The N-terminal methionine of flagellar protein FlbD lay between two loops of the nanobody designed against it, offering a flexible, nonpolar side chain beside an exposed strand edge. The structures and the direction of every change in binding came from computation, and no measurement confirmed them.

FlbD target: MIAVTRRNGTCFALNPDLIERVEATPDTVITLVGGTRYVVTESVEQVVAEVRDFRAAVISAADFVQHSPSQRAGLHAVRDSDI

Starting nanobody: DVQLVESGGGLVQAGGSLRVSCAASGRTDILAFTGWFRQAPGKEREFVAAINLANGNTYYADSVKGRFTISRDSAKNTVYLQMNSLKPEDTAVYYCAAISFFQDIVDIGSTDWTYWGQGTQVTVSS

Here is the predicted structure of the unmutated complex.
């Protein structure tokens, strides 16, 4: 999930898989699939960076291998606390 | 699934410091946010602090900014709340909570978080 801030200062976590598009006009507008729209204080570049960071975290979590340290060494680093 | 266990609560004098911990176990790889809520007697549960586990960004309620610090130890799946300059108004049960990757929309300040601990009592005497 990514964190974004409404104009009124309230922050929410959003699943980026729901995002259809992100536009600047001049404010940043996130349009979800299904047509729901949020006006956010983050720039388009900030939203893109958060989506990248979230997707990197998901990929890292999916590489987790609980049965073999040698397999995990080849995948680099994403596991729960017991490396 | 995911279990959250708080520890480190206790009695402290006003102006003192205390650190509470939240240890996560189970499917901790699906967690997007970990945070702290508190509930004082006769009040609604309120947001205290959160950390985004993807990028380390932190979020605080206005009532605790500058006094409380949320941090993490990713190697231990543990999140900490360092509470400084404690006031009697900080007396509450402190709950650890987490948001999973699989939720769609969660207001950070709301109680709609995915997982909850059982709470730890913090008491600040005058």
């Amino acid at each position: 999930m990514i964190a974004v801030t409404r104009r009124n200062g309230t922050c929410f976590a959003l699943n980026p898989d729901l995002i259809e598009r992100v536009e600047a006009t001049p404010d940043t507008v996130i349009t979800l699939v299904g047509g729901t729209r949020y006006v956010v204080t983050e720039s388009v570049e900030q939203v893109v960076a958060e989506v990248r960071d979230f997707r990197a975290a998901v990929i890292s979590a999916a590489d987790f291998v609980q049965h073999s340290p040698s397999q995990r060494a080849g995948l680099h680093a994403v596991r729960d606390s017991d490396i | 699934d995911v279990q959250l266990v708080e520890s480190g609560g206790g009695l402290v004098q006003a102006g003192g410091s205390l650190r509470v911990s939240c240890a996560a176990s189970g499917r901790t790889d699906i967690l997007a946010f970990t945070g702290w809520f508190r509930q004082a007697p006769g009040k609604e549960r309120e947001f205290v602090a959160a950390i985004n586990l993807a990028n380390g960004n932190t979020y605080y309620a206005d009532s605790v900014k500058g006094r409380f610090t949320i941090s993490r130890d990713s190697a231990k799946n543990t999140v900490y709340l360092q509470m400084n300059s404690l006031k009697p108004e900080d007396t509450a049960v402190y709950y650890c909570a987490a948001i999973s990757f699989f939720q769609d929309i969660v207001d950070i300040g709301s109680t709609d978080w995915t997982y909850w601990g059982q709470g730890t009592q913090v008491t600040v005497s005058s």

Numbering ran sequentially along each chain, without an antibody scheme. Binder A32, F33, I99 and Q103 surrounded target M1, while CDR3 residues 104, 106 and 108 paired their backbone with that of target N15, A13 and C11. Each nanobody mutant was compared with its parent, the best design up to that point, and its mutations were dropped unless it became the new parent.

G26S/V106T changed a CDR1 glycine with no consistent target contact and the valine whose backbone bonded to target A13. The mutant scored far below the parent and could not be placed reliably on FlbD. A polar hydroxyl at 106 or the loss of glycine's flexibility may have unsettled the loops.

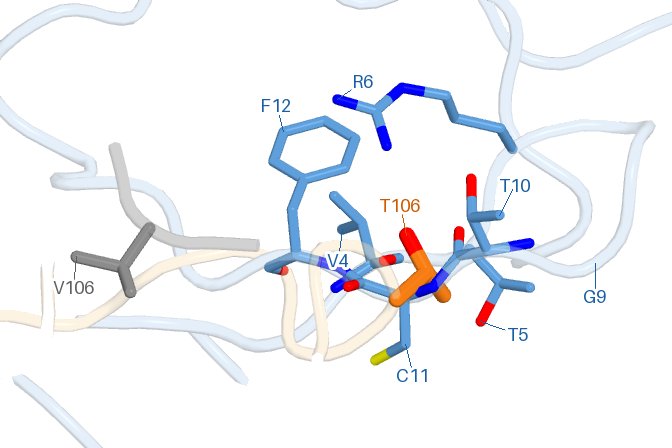
V106T overlaid on the parent's pose, with the old side chain gray, the new one orange and target residues, including R6, C11 and F12, blue. Each close-up shows one of several predicted models, with close polar atoms joined by dashes; the text goes by what most predictions agree on, which may be fewer bonds.

D104K/D107E replaced two aspartates: D104 paired with the backbone of target N15 and touched L18, and D107 formed a salt bridge with target R6. Predicted binding was stronger, and this became the parent. The new residues kept those contacts, binder F101 and Q103 gained backbone hydrogen bonds to target N15, and binder I108 reached target A13. Longer side chains may have let the loop settle closer, though neither mutation was tested alone.

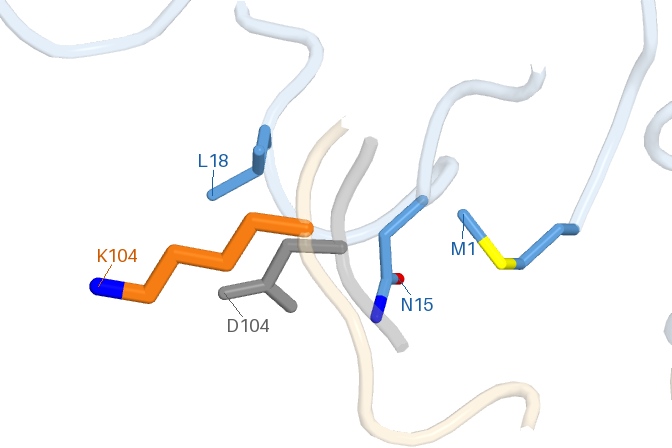
D104K beside target M1, N15 and L18.

In F101L/Q103T, the original residues rested against target F54 and M1, respectively, and both bonded to N15 through their backbone. This mutant ranked far worse, with no dependable model of the complex. The smaller side chains may have supported this turn poorly.

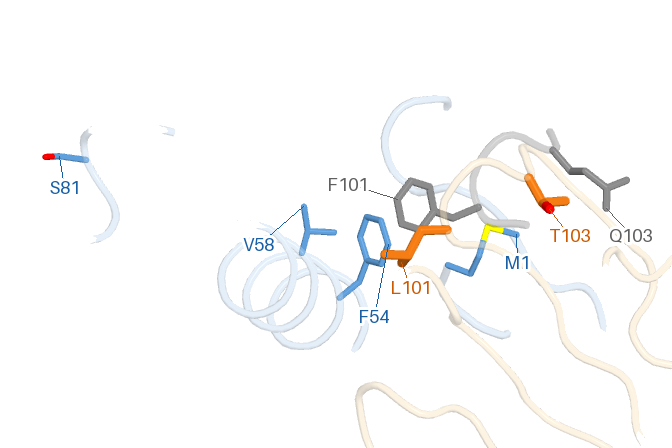
F101L/Q103T near target M1, F54 and V58.

I105M/V106I altered the isoleucine nestled among target F12, L14 and Y38, along with the valine paired with target A13. It underperformed badly in silico, and its placement was uncertain. Flexible methionine may have held the strand less well than a β-branched isoleucine.

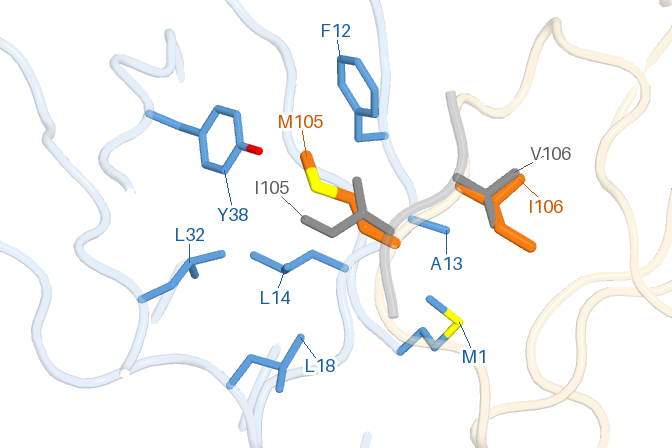
I105M/V106I with target F12, A13, L14 and Y38.

D29E/S100P involved an aspartate with no lasting contact and a serine that grazed target M1. The pair came out behind in the prediction. E29 reached target V65 and P100 still grazed M1, but binder I99 lost its packing against M1 and binder F101 its bond to target N15. Proline's rigid backbone could have displaced its neighbours.

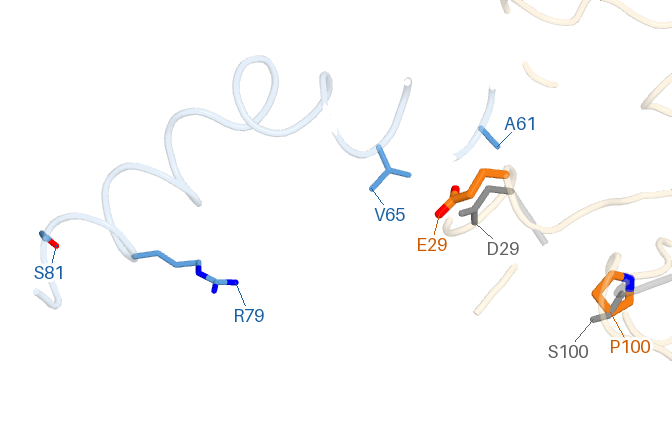
D29E/S100P with target A61, V65 and R79.

Before I99F/F101L, I99 lay against target M1, while F101 met target F54 and bonded to N15. Predicted binding was much weaker. F99 touched target M1 and A13, and L101 retained F54 but not the bond. Binder F33 and N55 also lost their contacts with target M1 and D53, suggesting that the redistributed bulk had shifted the other loops.

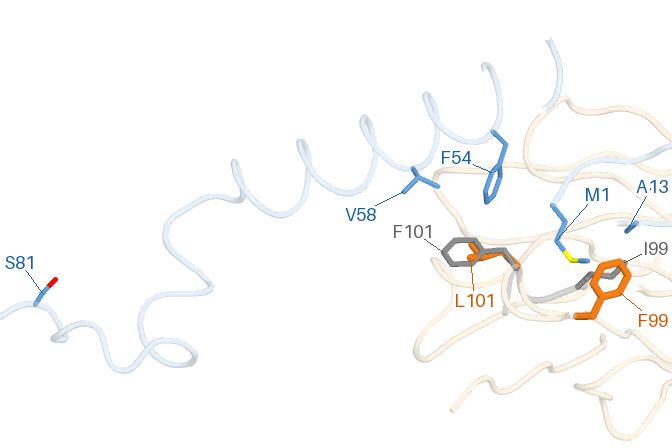
I99F/F101L beside target M1, A13 and F54.

A32W/Q103L changed two residues touching target M1, with Q103 also bonding to target N15. It scored far below the parent and yielded no trustworthy complex. Tryptophan may have been too large for the space beside the methionine.

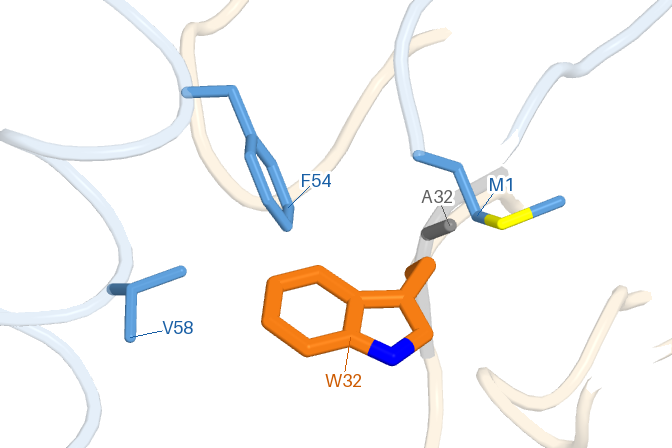
A32W near target M1, F54 and V58.

D29A/F101I replaced the unengaged CDR1 aspartate and the phenylalanine contacting target F54 and N15. The mutant came out ahead in the prediction, and both mutations were carried forward. A29 brushed target A61, and I101 preserved both the F54 packing and the backbone bond to N15. Such similar contacts did little to explain the gain, which may have come from shedding a charge or from isoleucine's shape.

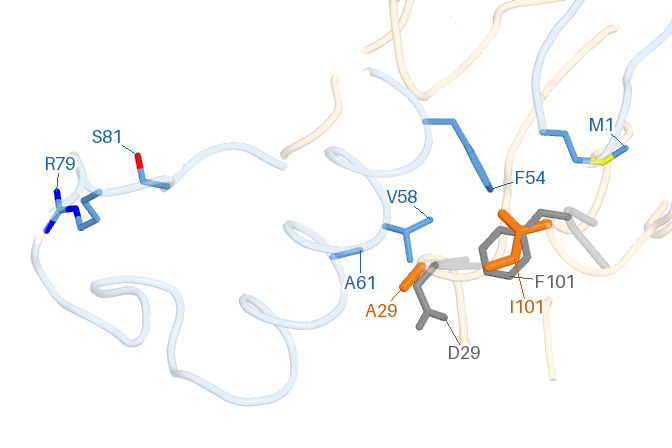
D29A/F101I with target M1, F54, V58 and A61.

A54R/I105R put arginines in place of an alanine that skimmed target D53, F54 and A57 and the isoleucine facing target F12 and L14. It ranked far worse, and no clear binding arrangement emerged. Burying a charge in the hydrophobic patch was probably costly, although R54 could also have crowded the target helix.

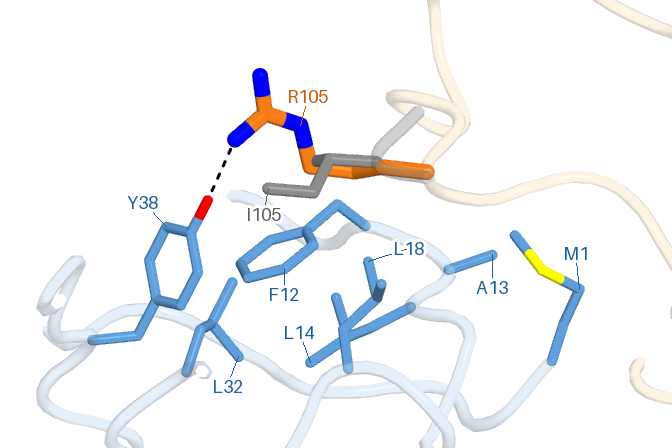
I105R among target F12, L14, L18 and Y38.

K104V/V106T altered residues paired with the backbone of target N15 and A13, the lysine also leaning on L18. Predicted binding was far weaker, and the nanobody's position was unresolved. V106T had now appeared in two large losses, which cast suspicion on its hydroxyl without isolating it.

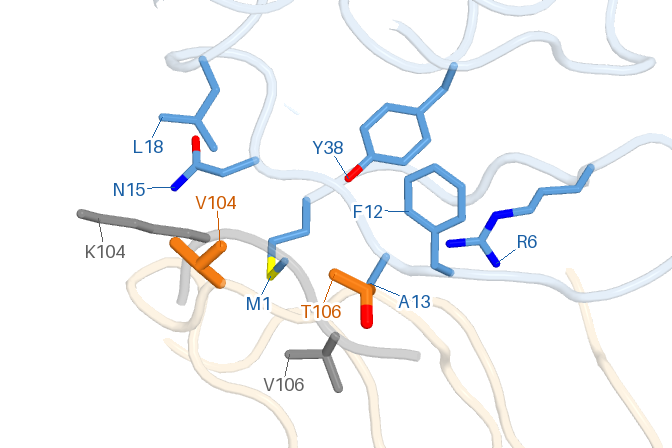
K104V/V106T overlaid on the parent's pose near target A13, N15 and L18.

F33V/E107H exchanged the ring covering target M1, A3 and A13 and the glutamate bridging to target R6. The mutant fell far behind in the prediction, without a credible bound structure. Valine offered less surface and histidine no negative charge, so either could have been responsible.

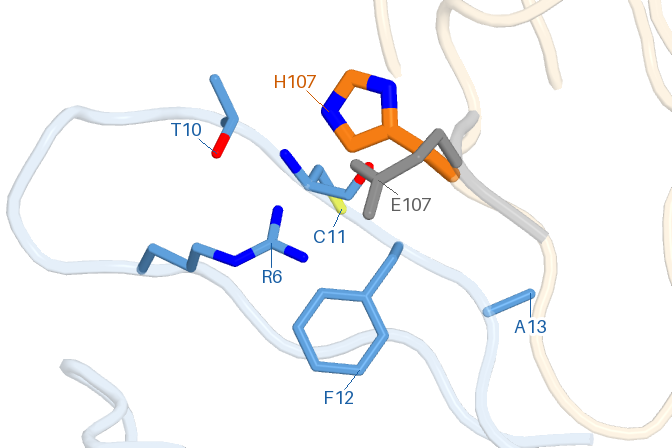
E107H overlaid on the parent's pose near target R6, T10 and F12.

In Q103A/I108F, the glutamine had contacted target M1 and N15, and the isoleucine had lain along target C11, F12 and A13, bonding to the C11 backbone. This mutant outperformed the parent in silico and replaced it. All those contacts survived, F108 additionally reached target A3, and binder E107 gained packing against target F12. The ring plausibly covered more of the sheet, while the glutamine side chain appeared dispensable.

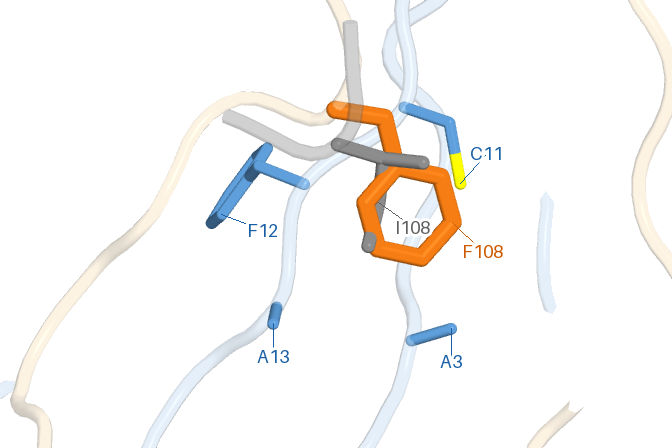
I108F with target A3, C11, F12 and A13.

K104W/V106I enlarged the lysine at target N15 and L18 and the valine opposite target A13. Predicted binding was essentially unchanged, so the parent stayed. The backbone bonds and L18 contact persisted, and W104 added packing against N15. These positions seemed to work mainly through their backbone, with little to gain from extra bulk.

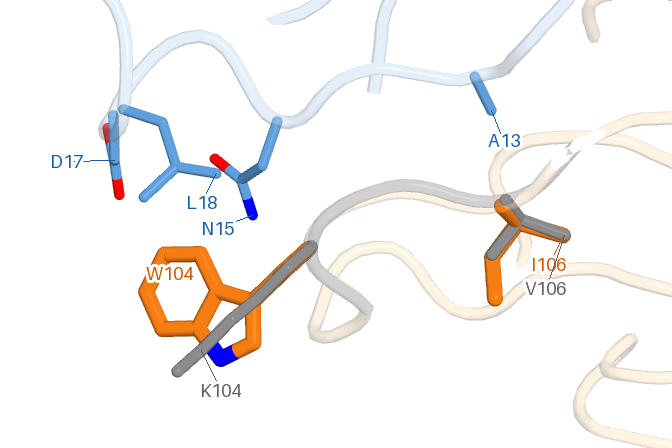
K104W/V106I beside target A13, N15, D17 and L18.

I101E/F108I changed the isoleucine at target F54 and N15 and reverted the ring spanning target A3 and C11 to A13. It scored far below the parent. E101 still touched F54 but bonded to the target M1 backbone instead of N15, and I108 held only C11 and F12. Binder F33 lost target I2 and A3, and binder N55 lost target D53. A charge beside F54 and reduced cover of the sheet may both have contributed.

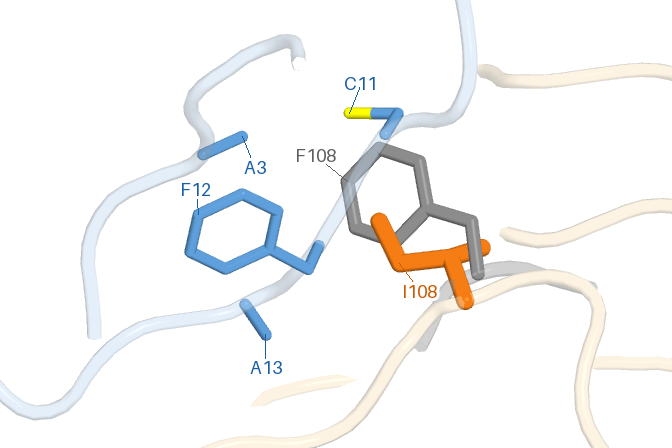
F108I with target A3, C11, F12 and A13.

A103Q/I105W restored glutamine where alanine met target M1 and N15, and replaced the isoleucine contacting target F12, L14 and L18. In silico, it underperformed by a wide margin. Q103 kept the N15 bond without the M1 packing, and W105 kept L14 and L18 but lost F12. Since earlier parents had carried Q103, an ill-fitting tryptophan was the likelier cause.

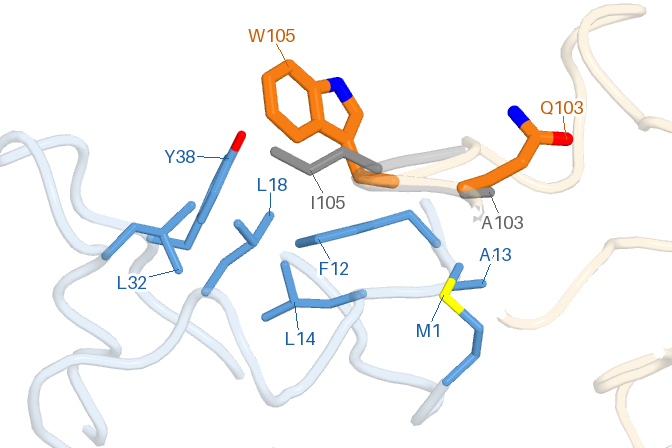
A103Q/I105W near target M1, F12, L14 and L18.

A54Q/S100R lengthened two lightly engaged residues, the alanine near target D53, F54 and A57 and the serine near target M1. The result ranked far worse, and the complex could not be modelled with confidence. Those light contacts may have marked spaces too tight for longer side chains.

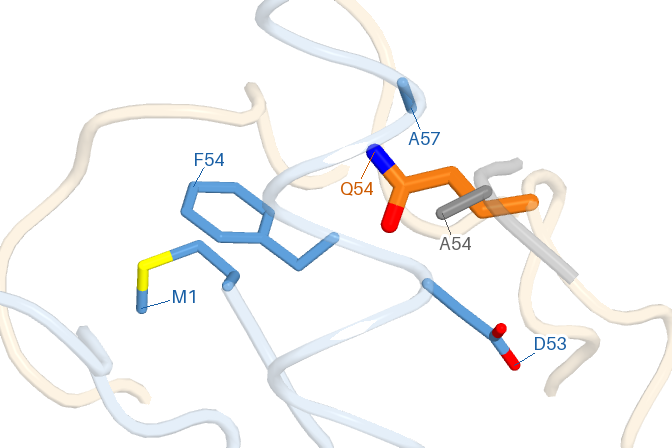
A54Q beside target M1, D53, F54 and A57.

F33L/Y59W changed two aromatics, F33 over target M1, I2, A3 and A13, and Y59 against target A3 and C11. Predicted binding was weaker. W59 kept the tyrosine's contacts, but L33 only grazed M1, A3 and A13. Binder A54 gained packing against target D53, while binder E107 lost it against target F12. Leucine probably could not replace the broad face of the ring.

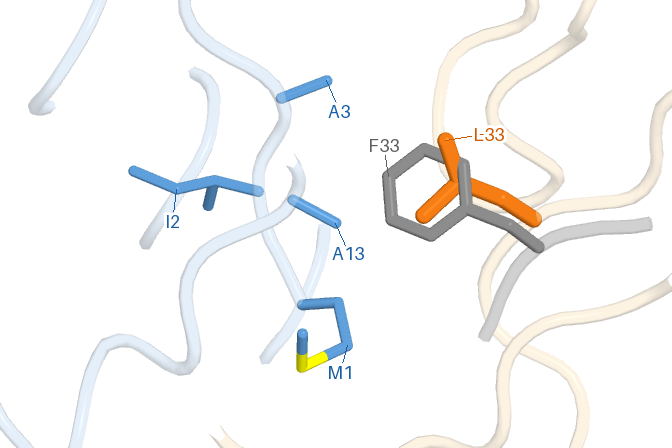
F33L with target M1, I2, A3 and A13.

I99K/A103Y replaced an isoleucine in faint contact with target M1 and A13 and the alanine at target M1 and N15. It came out far behind in the prediction, with no reliable placement. A partly buried charge or a bulky ring beside M1 could have disrupted the fit.

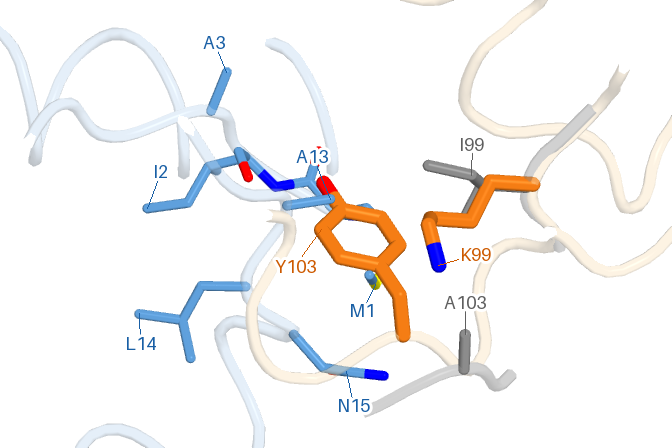
I99K/A103Y overlaid on the parent's pose near target M1, A13 and N15.

The best design overall was D29A/F101I/Q103A/D104K/D107E/I108F, which ranked far better than the start and had a confidently predicted interface.

Final nanobody: DVQLVESGGGLVQAGGSLRVSCAASGRTAILAFTGWFRQAPGKEREFVAAINLANGNTYYADSVKGRFTISRDSAKNTVYLQMNSLKPEDTAVYYCAAISIFAKIVEFGSTDWTYWGQGTQVTVSS

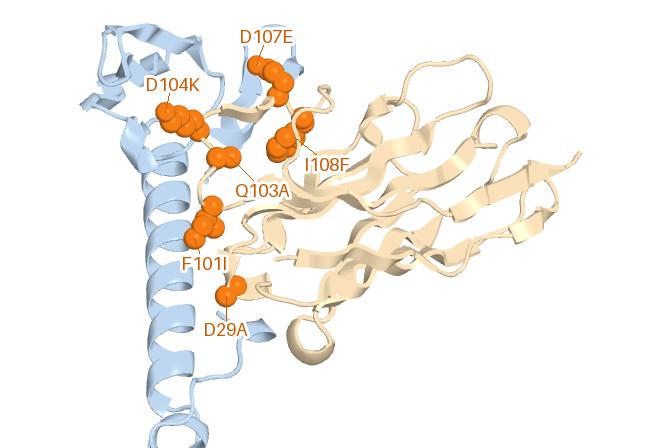
The final complex, with FlbD pale blue, the nanobody pale orange and side chains that differ from the start as orange spheres.

The predictions favored a binder that paired its CDR3 backbone with target C11, A13 and N15 and covered the surrounding nonpolar surface. Along that binder strand, the preferred side chains were isoleucine at 105 against target F12, L14 and L18, an acid at 107 for target R6, and phenylalanine at 108 reaching target A3. Lysine or tryptophan at 104 and valine or isoleucine at 106 were compatible with the pairing.

Around target M1, the predictions favored alanines at binder 32 and 103 and phenylalanine at 33. Binder I101 met target F54, with binder N55 and Y59 completing the edges at target D53 and A3/C11. Because mutations came in pairs, these individual preferences remained inferences. The features to avoid, on the same evidence, were charges at binder 99, 101 or 105, large side chains at 32, 54 or 103, smaller ones at 33, proline or arginine at 100, leucine at 101, methionine or tryptophan at 105, and threonine at 106.